Mutating an antibody Fv against a BolA family protein

The target was a BolA family transcriptional regulator from Gammaproteobacteria, with the sequence: MLDKNIKKILEDNINEAVVEVTGDGSKYTVKIISDVFTGKSKLARHKIIYSYLNKYIQSGEIHALTIISMTKNEISDYS

The starting binder was an antibody Fv, made of a heavy and a light variable domain: VH: QVQLKQSGPGLVQPSQSLSITCTVSGFSLTSHPVHWVRQSPGKGLEWLGVISRSGSSLYNTPFTSRLSINKDNSKSQVFFKMNSLQSNDTAIYYCARAGFRGTLNLQYWGQGTLVTVSA VL: DILLTQSPVILSVSPGERVSFSCRASQSISYSLHWYQQRTNGSPRLLIKYASTLVDGIPSRFSGSGSGTDFTLSINSVESEDIADYYCQQDGRFPLTFGAGTKLELK

Predicted complex (target, then binder):
């Protein structure tokens, strides 16, 4: 349930994002592809994603969050 | 002819580091990513990560804290390093390349490096 | 992560028989499913890419089919050199994942 909400929030707020969310009800992994991350450090990308999920982090519904973020060029560079 | 040749077998003590060099020929490391896969009795074939054409690395989540993949394009060498090995890291480690750019089906494989972590 | 479930674990056949290997994905991966052969002491050998495309140099007795979640590798007339382990692998999503394999053995 929360994984679907996380996916929707990120896809609604991050341009052309493709998002996959997995989790156990408190610890979540977010995999996200968007060109919004172009030229941004890992820390900067984490800040963007945290800004949209702050409500759930503050409530404690998300206890731990692992983020894997890439651009379309990064995906292409790996193939 | 595309070839990937790996450094020889290793015996590793617990908590030590593993290093494997994959030397490639028949293609440029700037044209094709190189993948790392291991095969163990407990978990079978596991994809560990990849170094991209431009030199960026992507790791499978369980390994991100202890795996490092780097390369030297001019030497046609890819360097695999994994820290903090335990007995369940005993496996055959492979480097591999896809058949064509833009694909991730692994056509060319190294000969494998058997790594044994003593109990 | 995409789970690939291969069945059966072991196939026992006589030479000349037709055999089929099953691979099921935990979610749809379209055609992004590849098949490998691994003989004893050998590296994996790519047989089929993208569910059904035979790799150059692989004998025509091998074929693949399926899409989405259900995939099949077939050998239309098994030869003794086909005794090996067979694995499916997906690349629809990172990380790349492999099935646990099916062992082909002779009766």
């Amino acid at each position: 349930m929360l994984d679907k909400n996380i996916k929707k929030i990120l896809e609604d707020n991050i341009n052309e994002a493709v998002v996959e969310v997995t989790g156990d009800g408190s610890k979540y992994t977010v995999k996200i592809i968007s060109d919004v991350f172009t030229g941004k450090s890992k820390l900067a990308r984490h800040k963007i994603i945290y800004s949209y999920l702050n409500k759930y982090i503050q409530s404690g519904e998300i206890h731990a969050l692992t983020i894997i973020s890439m651009t379309k060029n990064e995906i292409s560079d790996y193939s | 002819q595309v070839q990937l040749k790996q450094s020889g077998p290793g015996l590793v003590q617990p908590s030590q580091s593993l290093s494997i060099t994959c030397t490639v020929s028949g293609f440029s490391l700037t044209s094709h990513p190189v993948h790392w896969v291991r095969q163990s009795p407990g978990k079978g074939l596991e994809w560990l990560g990849v170094i991209s054409r431009s030199g960026s690395s992507l790791y499978n989540t369980p390994f991100t804290s202890r795996l490092s993949i780097n390369k030297d394009n001019s030497k046609s060498q890819v360097f695999f390093k994994m820290n903090s090995l335990q007995s369940n890291d005993t496996a055959i480690y492979y480097c591999a390349r896809a058949g064509f750019r833009g694909t991730l089906n692994l056509q060319y494989w190294g000969q494998g490096t058997l790594v044994t972590v003593s109990a | 992560d995409i789970l690939l479930t291969q069945s059966p674990v072991i196939l026992s056949v006589s030479p000349g028989e037709r055999v089929s290997f099953s691979c099921r994905a935990s979610q749809s991966i379209s055609y992004s499913l590849h098949w490998y052969q691994q003989r004893t002491n050998g590296s994996p050998r790519l047989l089929i890419k993208y569910a059904s495309t035979l790799v150059d140099g692989i004998p025509s007795r091998f074929s693949g089919s399926g899409s989405g979640t259900d995939f099949t590798l077939s050998i239309n007339s098994v030869e003794s050199e086909d005794i090996a382990d067979y694995y499916c692998q997906q690349d629809g999503r990172f990380p790349l994942t492999f099935g646990a394999g099916t062992k082909l053995e002779l009766k």

The site of interest took in target strand residues V18 to G23, K31, I33 and M70, helix residues K4 and E74, loop residue D24, and the C-terminal tail from I75 to S79. Binder residues carry the prefix H: for the heavy chain or L: for the light chain, and residues without a prefix belong to the target. Numbering runs sequentially along each chain and follows no antibody scheme.

All structures and binding outcomes here were computed by a model, not measured. Each candidate was made from the running best and compared with it. The first running best was the starting design, which the model could not place on the target with confidence.

1. Benchmarked against the running best, the H:R101W candidate ranked about equally for predicted binding. The mutation replaced a flexible, positive side chain in CDR-H3, the third heavy-chain binding loop, with a broad aromatic one. Neither version had a reliable placement on the target, so there were no contacts to compare, and the starting design stayed.

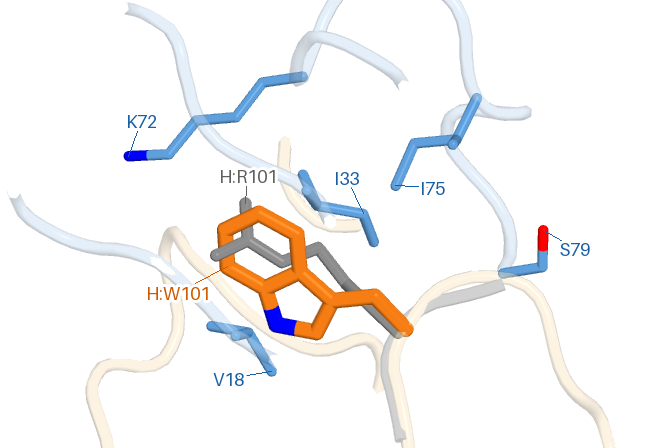
H:R101W near target V18, I33, K72, I75 and S79, with the old side chain in gray, the new one in orange and the target's residues in blue. Only one of the repeated predictions is pictured each time, with dashes for its possible hydrogen bonds; the description keeps to bonds found in a majority of the models.

2. The L:F94W candidate was predicted to bind roughly on par with the running best. Tryptophan enlarged an aromatic side chain in CDR-L3 and added a hydrogen-bond donor, but the complex remained as uncertain as before. The mutation was not kept.

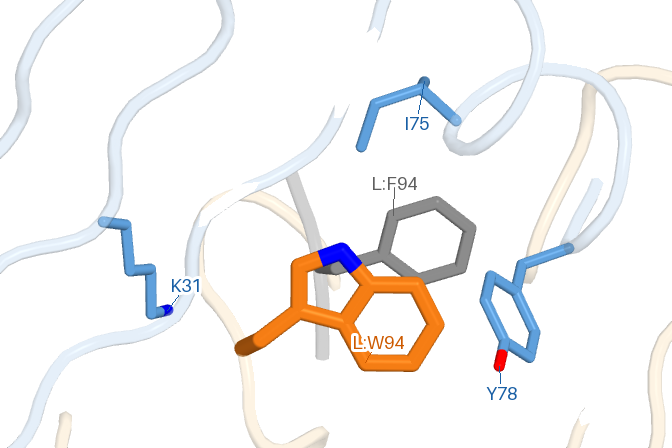
L:F94W with target K31, I75 and Y78.

3. In this model, H:S31D+H:S52G+H:T103S appeared to leave the binder no better or worse at binding the target. The mutations added a negative charge to CDR-H1, removed a side chain from CDR-H2 and trimmed a methyl group from CDR-H3. No dependable binding mode emerged, and none of them was carried forward. A neutral result for a group does not show that each member is neutral.

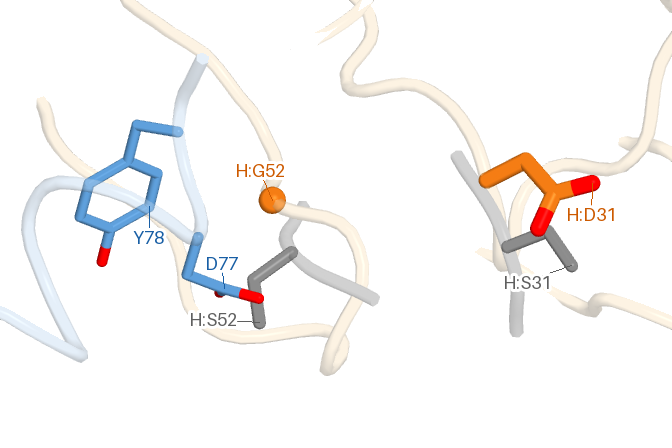
H:S52G and H:S31D with target D77 and Y78.

4. Our model estimated that H:H35M diminished binding. Methionine replaced a polar ring in CDR-H1 with a flexible, nonpolar chain. With neither design convincingly docked, contacts could not explain the drop, and the histidine stayed.

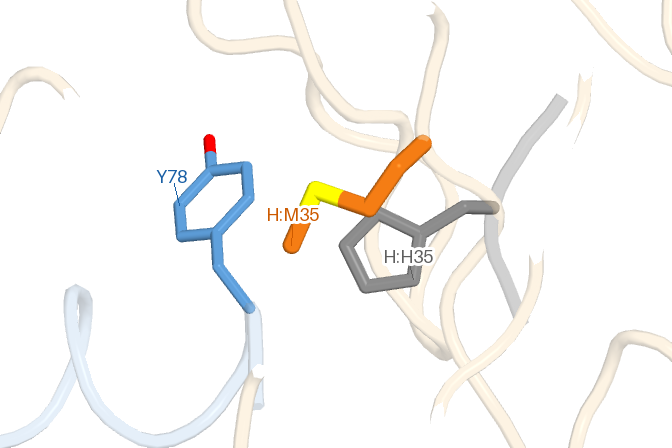
H:H35M with target Y78.

5. Set against the running best, the H:L104N candidate ranked far higher for predicted binding. With asparagine in place of this CDR-H3 leucine, the model placed the Fv confidently for the first time. Yet H:N104 only grazed target Y78 and S79, too little to account for so large a gain. The polar side chain may instead have favored a loop shape that suited the target. This candidate became the running best.

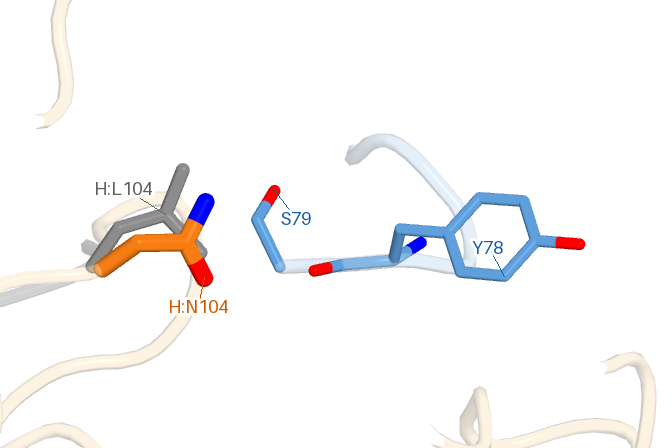
H:L104N with target Y78 and S79.

6. With H:G102Q, the binder was predicted to be much looser than the running best. The CDR-H3 glycine had made only glancing contact with target I75 and S79, and with glutamine the complex lost its defined arrangement. The loop as it then stood, with H:R101 next door, may have been unable to accommodate a long side chain. The candidate was dropped.

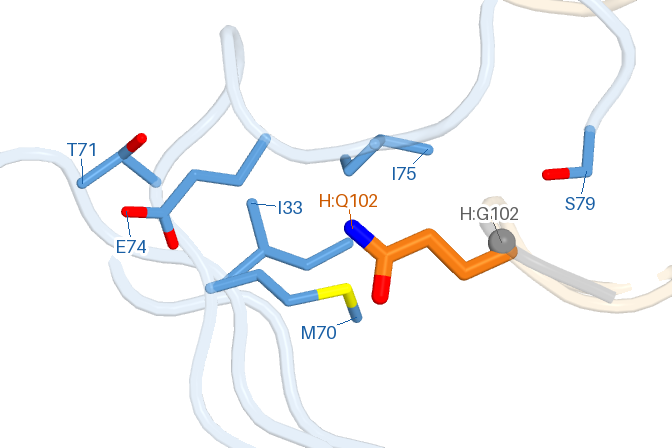
H:G102Q with target I33, M70, E74, I75 and S79.

7. In this model, H:S57G+H:R101W+H:G102Q appeared to leave the binder better at binding the target. Where H:R101 had only brushed target I33, K72, I75 and S79, H:W101 lay against the hydrophobic group of V18, I33 and I75. H:Q102 rested on M70, and its side chain hydrogen-bonded to S79 and the backbone of S76. Its own backbone bonded to K31 and the backbone of S79. In CDR-H2, H:G57 gave up the serine's backbone hydrogen bond to Y78. Elsewhere, H:R53 gained contact with I75 and H:F100 with K31, while L:F94 lost its contact with Y78. All three mutations were carried forward, and none could be credited alone. Since H:R101W had been neutral and H:G102Q harmful in earlier backgrounds, the result suggested that a mutation's value depended on its companions.

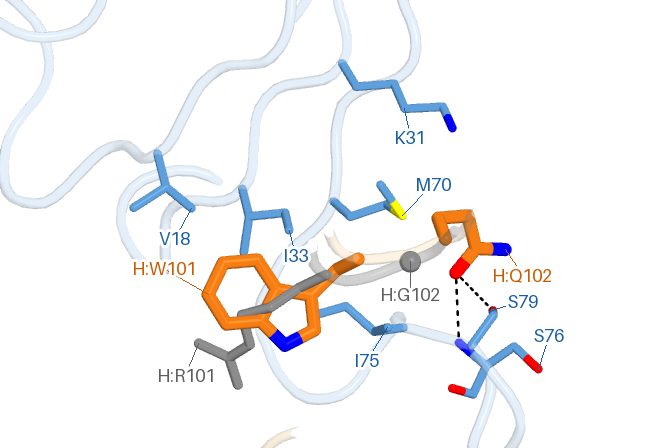
H:R101W and H:G102Q with target V18, K31, I33, M70, I75, S76 and S79.

8. Our model estimated that H:W101I weakened binding. Isoleucine still met target I33 and I75 but no longer reached V18. New contacts from H:R53 to D77 and the S79 backbone, and from H:Q102 to I75, did not make up the difference. Hydrophobic character alone seemed insufficient here, probably because the broad indole ring spanned more of the patch. H:W101 stayed.

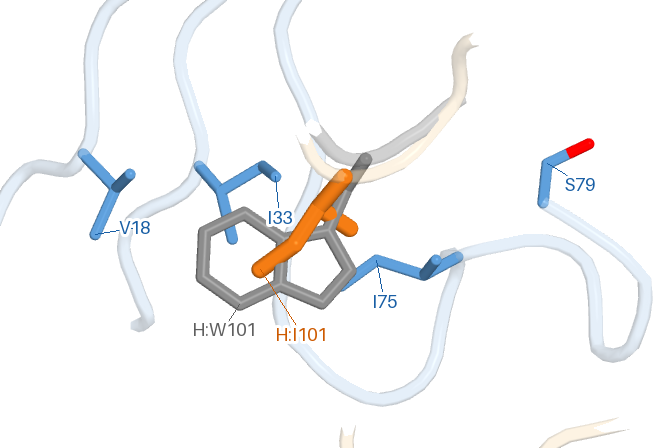
H:W101I with target V18, I33, I75 and S79.

9. Benchmarked against the running best, the H:S52K candidate ranked far lower for predicted binding. This CDR-H2 serine had hydrogen-bonded to target D77 while sitting snugly against D77 and Y78. With lysine, the model could no longer settle on a complex. A positive charge beside an aspartate can look attractive, but the long side chain probably did not fit where the short hydroxyl had. The serine was retained.

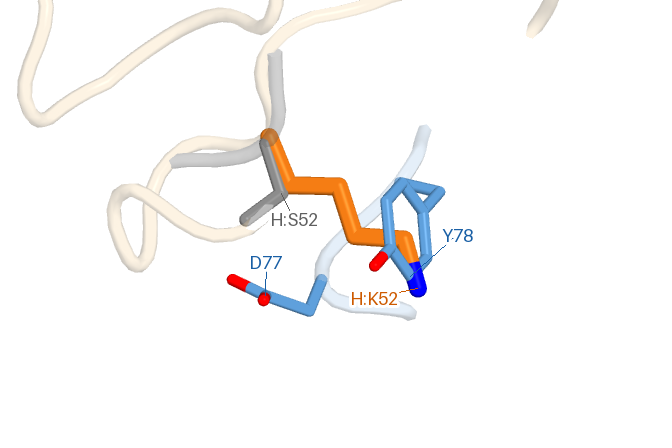
H:S52K with target D77 and Y78.

10. The H:S54T+L:Y50L+L:T53I candidate was predicted to bind far more loosely than the running best. In CDR-H2, H:S54 had hydrogen-bonded to target D77 through both backbone and side chain. In CDR-L2, L:Y50 and L:T53 had both leaned on T22 while bonding to K31 and the G23 backbone, respectively. The mutations added a methyl group at the first position and removed the hydroxyls from the other two, and no reliable placement remained. The loss could not be assigned to any one of them, and all were discarded.

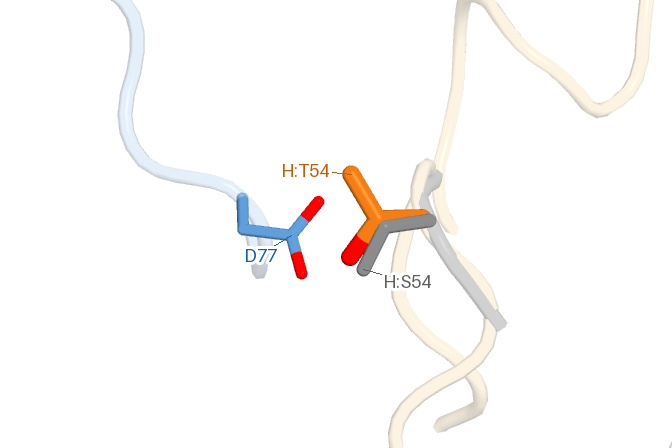
H:S54T with target D77.

11. In this model, H:T103S appeared to improve binding to the target. Threonine and serine alike only skimmed target K31 and S79, so the contacts of this CDR-H3 residue did not explain the gain. Nearby, however, the backbone of H:W101 acquired a hydrogen bond to K31, suggesting that losing the methyl group let the loop settle differently. The mutation, earlier part of a neutral group on the starting design, joined the running best.

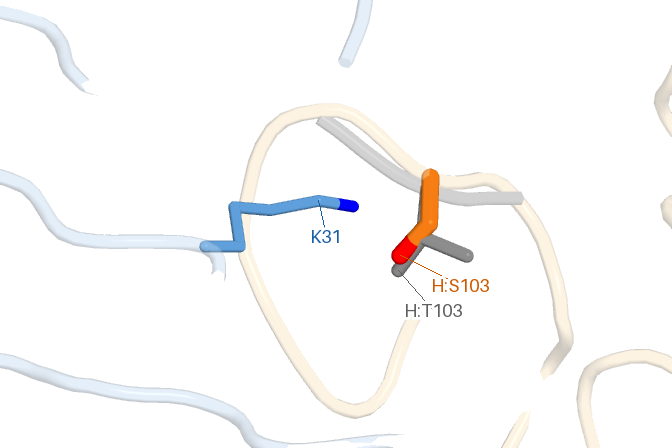
H:T103S with target K31.

12. Our model estimated that L:T53L sharply diminished binding. Threonine had both touched target T22 and hydrogen-bonded to the backbone of G23. Leucine is bulkier and has no hydroxyl, and the docking became uncertain. This part of the target probably needed a small polar partner, a reading that also fitted the earlier candidate containing L:T53I. The threonine stayed.

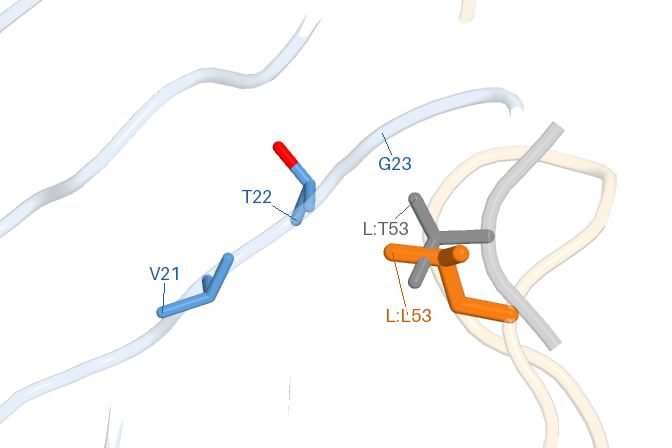
L:T53L with target V21, T22 and G23.

13. Compared with the running best, the L:Y50D candidate ranked far lower for predicted binding. Tyrosine had lain against target T22 and hydrogen-bonded to K31. Aspartate did neither and brought its negative charge close to E20, while the bond from the H:W101 backbone to K31 also disappeared. Lost packing and charge repulsion probably both contributed: a nearby lysine does not ensure that an acid will suit a site. The mutation was rejected.

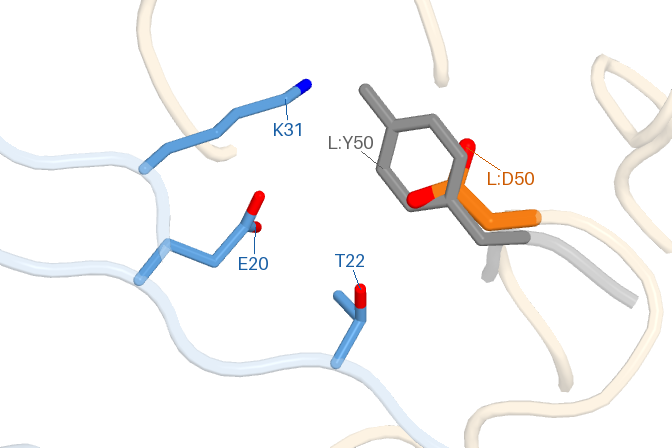
L:Y50D with target E20, T22 and K31.

14. With H:Q102G, the binder was predicted to be looser than the running best. Glycine kept the backbone hydrogen bonds to target K31 and S79, but lost the glutamine's packing against K31 and M70 and its side-chain bonds to S76 and S79. L:S52 also lost its bond to the G23 backbone. This reversion isolated the glutamine, showing that the model favored it in this background although it had strongly disfavored it in candidate 6. H:Q102 stayed.

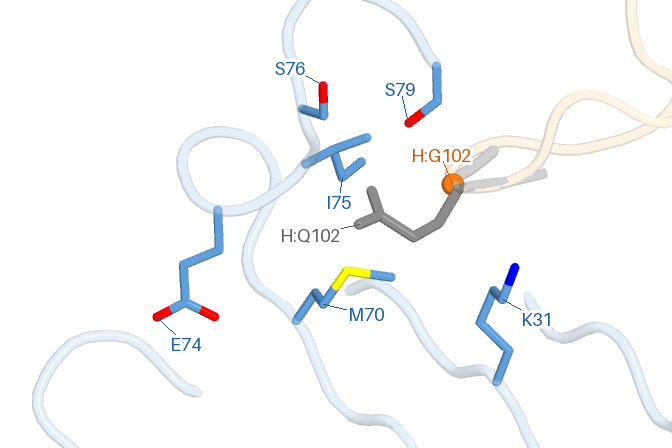
H:Q102G with target K31, M70, E74, I75, S76 and S79.

15. In this model, H:P33F+H:W101F+L:S52G appeared to leave the binder much worse at binding the target. H:P33 in CDR-H1 had nestled against target Y78 and S79, and H:W101 had covered V18, I33 and I75. L:S52 in CDR-L2 had touched D24 and bonded to the G23 backbone. The candidate had no trustworthy placement. Crowding at the tail, a smaller ring on the hydrophobic patch and a missing hydroxyl were all plausible causes that could not be separated. None of the mutations was kept.

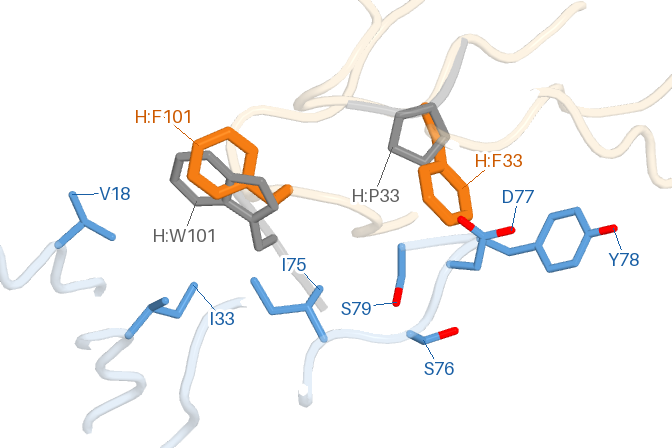
H:W101F and H:P33F with target V18, I33 and I75 to S79.

16. Our model estimated that H:S54E greatly diminished binding. The serine had hydrogen-bonded to target D77, and with glutamate the Fv could no longer be positioned with confidence. Swapping a small hydrogen-bond donor for a longer, negative side chain probably repelled D77, crowded it, or both. The running best was unchanged.

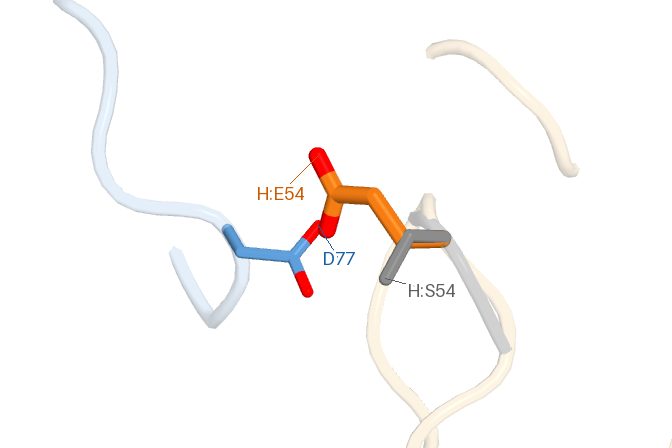
H:S54E with target D77.

The overall best was candidate 11, which carried H:S57G+H:R101W+H:G102Q+H:T103S+H:L104N. It was predicted to bind far better than the starting design, with a confidently modelled interface.

Its sequence was: VH: QVQLKQSGPGLVQPSQSLSITCTVSGFSLTSHPVHWVRQSPGKGLEWLGVISRSGSGLYNTPFTSRLSINKDNSKSQVFFKMNSLQSNDTAIYYCARAGFWQSNNLQYWGQGTLVTVSA VL: DILLTQSPVILSVSPGERVSFSCRASQSISYSLHWYQQRTNGSPRLLIKYASTLVDGIPSRFSGSGSGTDFTLSINSVESEDIADYYCQQDGRFPLTFGAGTKLELK

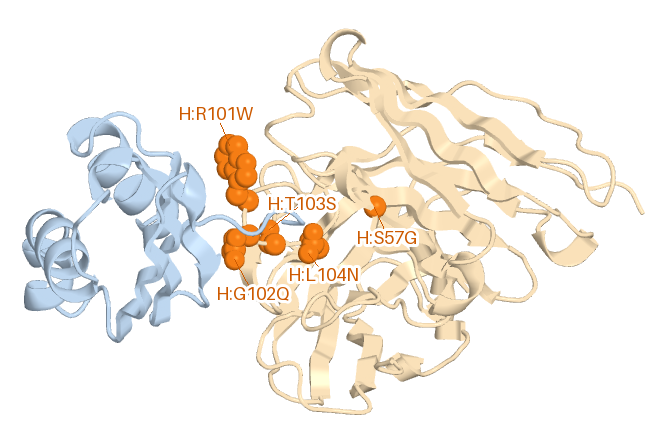
The whole final complex, with the target in pale blue, the binder in pale orange and the side chains that differ from the start as orange spheres.

Against this target, the predictions favored a CDR-H3 that laid aromatic side chains on the strands. H:F100 covered target V18 to E20, K31 and I33, while H:W101 spanned V18, I33 and I75 and did better than isoleucine. In that setting, glutamine at H:102 linked K31 and M70 to the tail. Serine at H:103 and asparagine at H:104 were preferred to threonine and leucine despite making little contact, perhaps through loop shape.

At the target's tail, the predictions favored small hydrogen-bond donors facing D77, namely H:S52 and H:S54. H:R53 bonded to the tail's backbone, and H:P33, H:V50, H:L58 and L:F94 surrounded Y78. On the light chain, the favored side chains bore hydroxyls: L:Y50 for T22 and K31, and L:T53, alongside L:S52, for the G23 backbone. Salt bridges from L:K49 to E20 and from L:D56 to K4 completed the modelled interface, though no mutation tested them.

The predictions disfavored long charged side chains of either sign beside target D77, an acid beside E20, and a purely hydrophobic replacement for L:T53. Once H:W101 and H:Q102 were both in place, they also disfavored shrinking either one.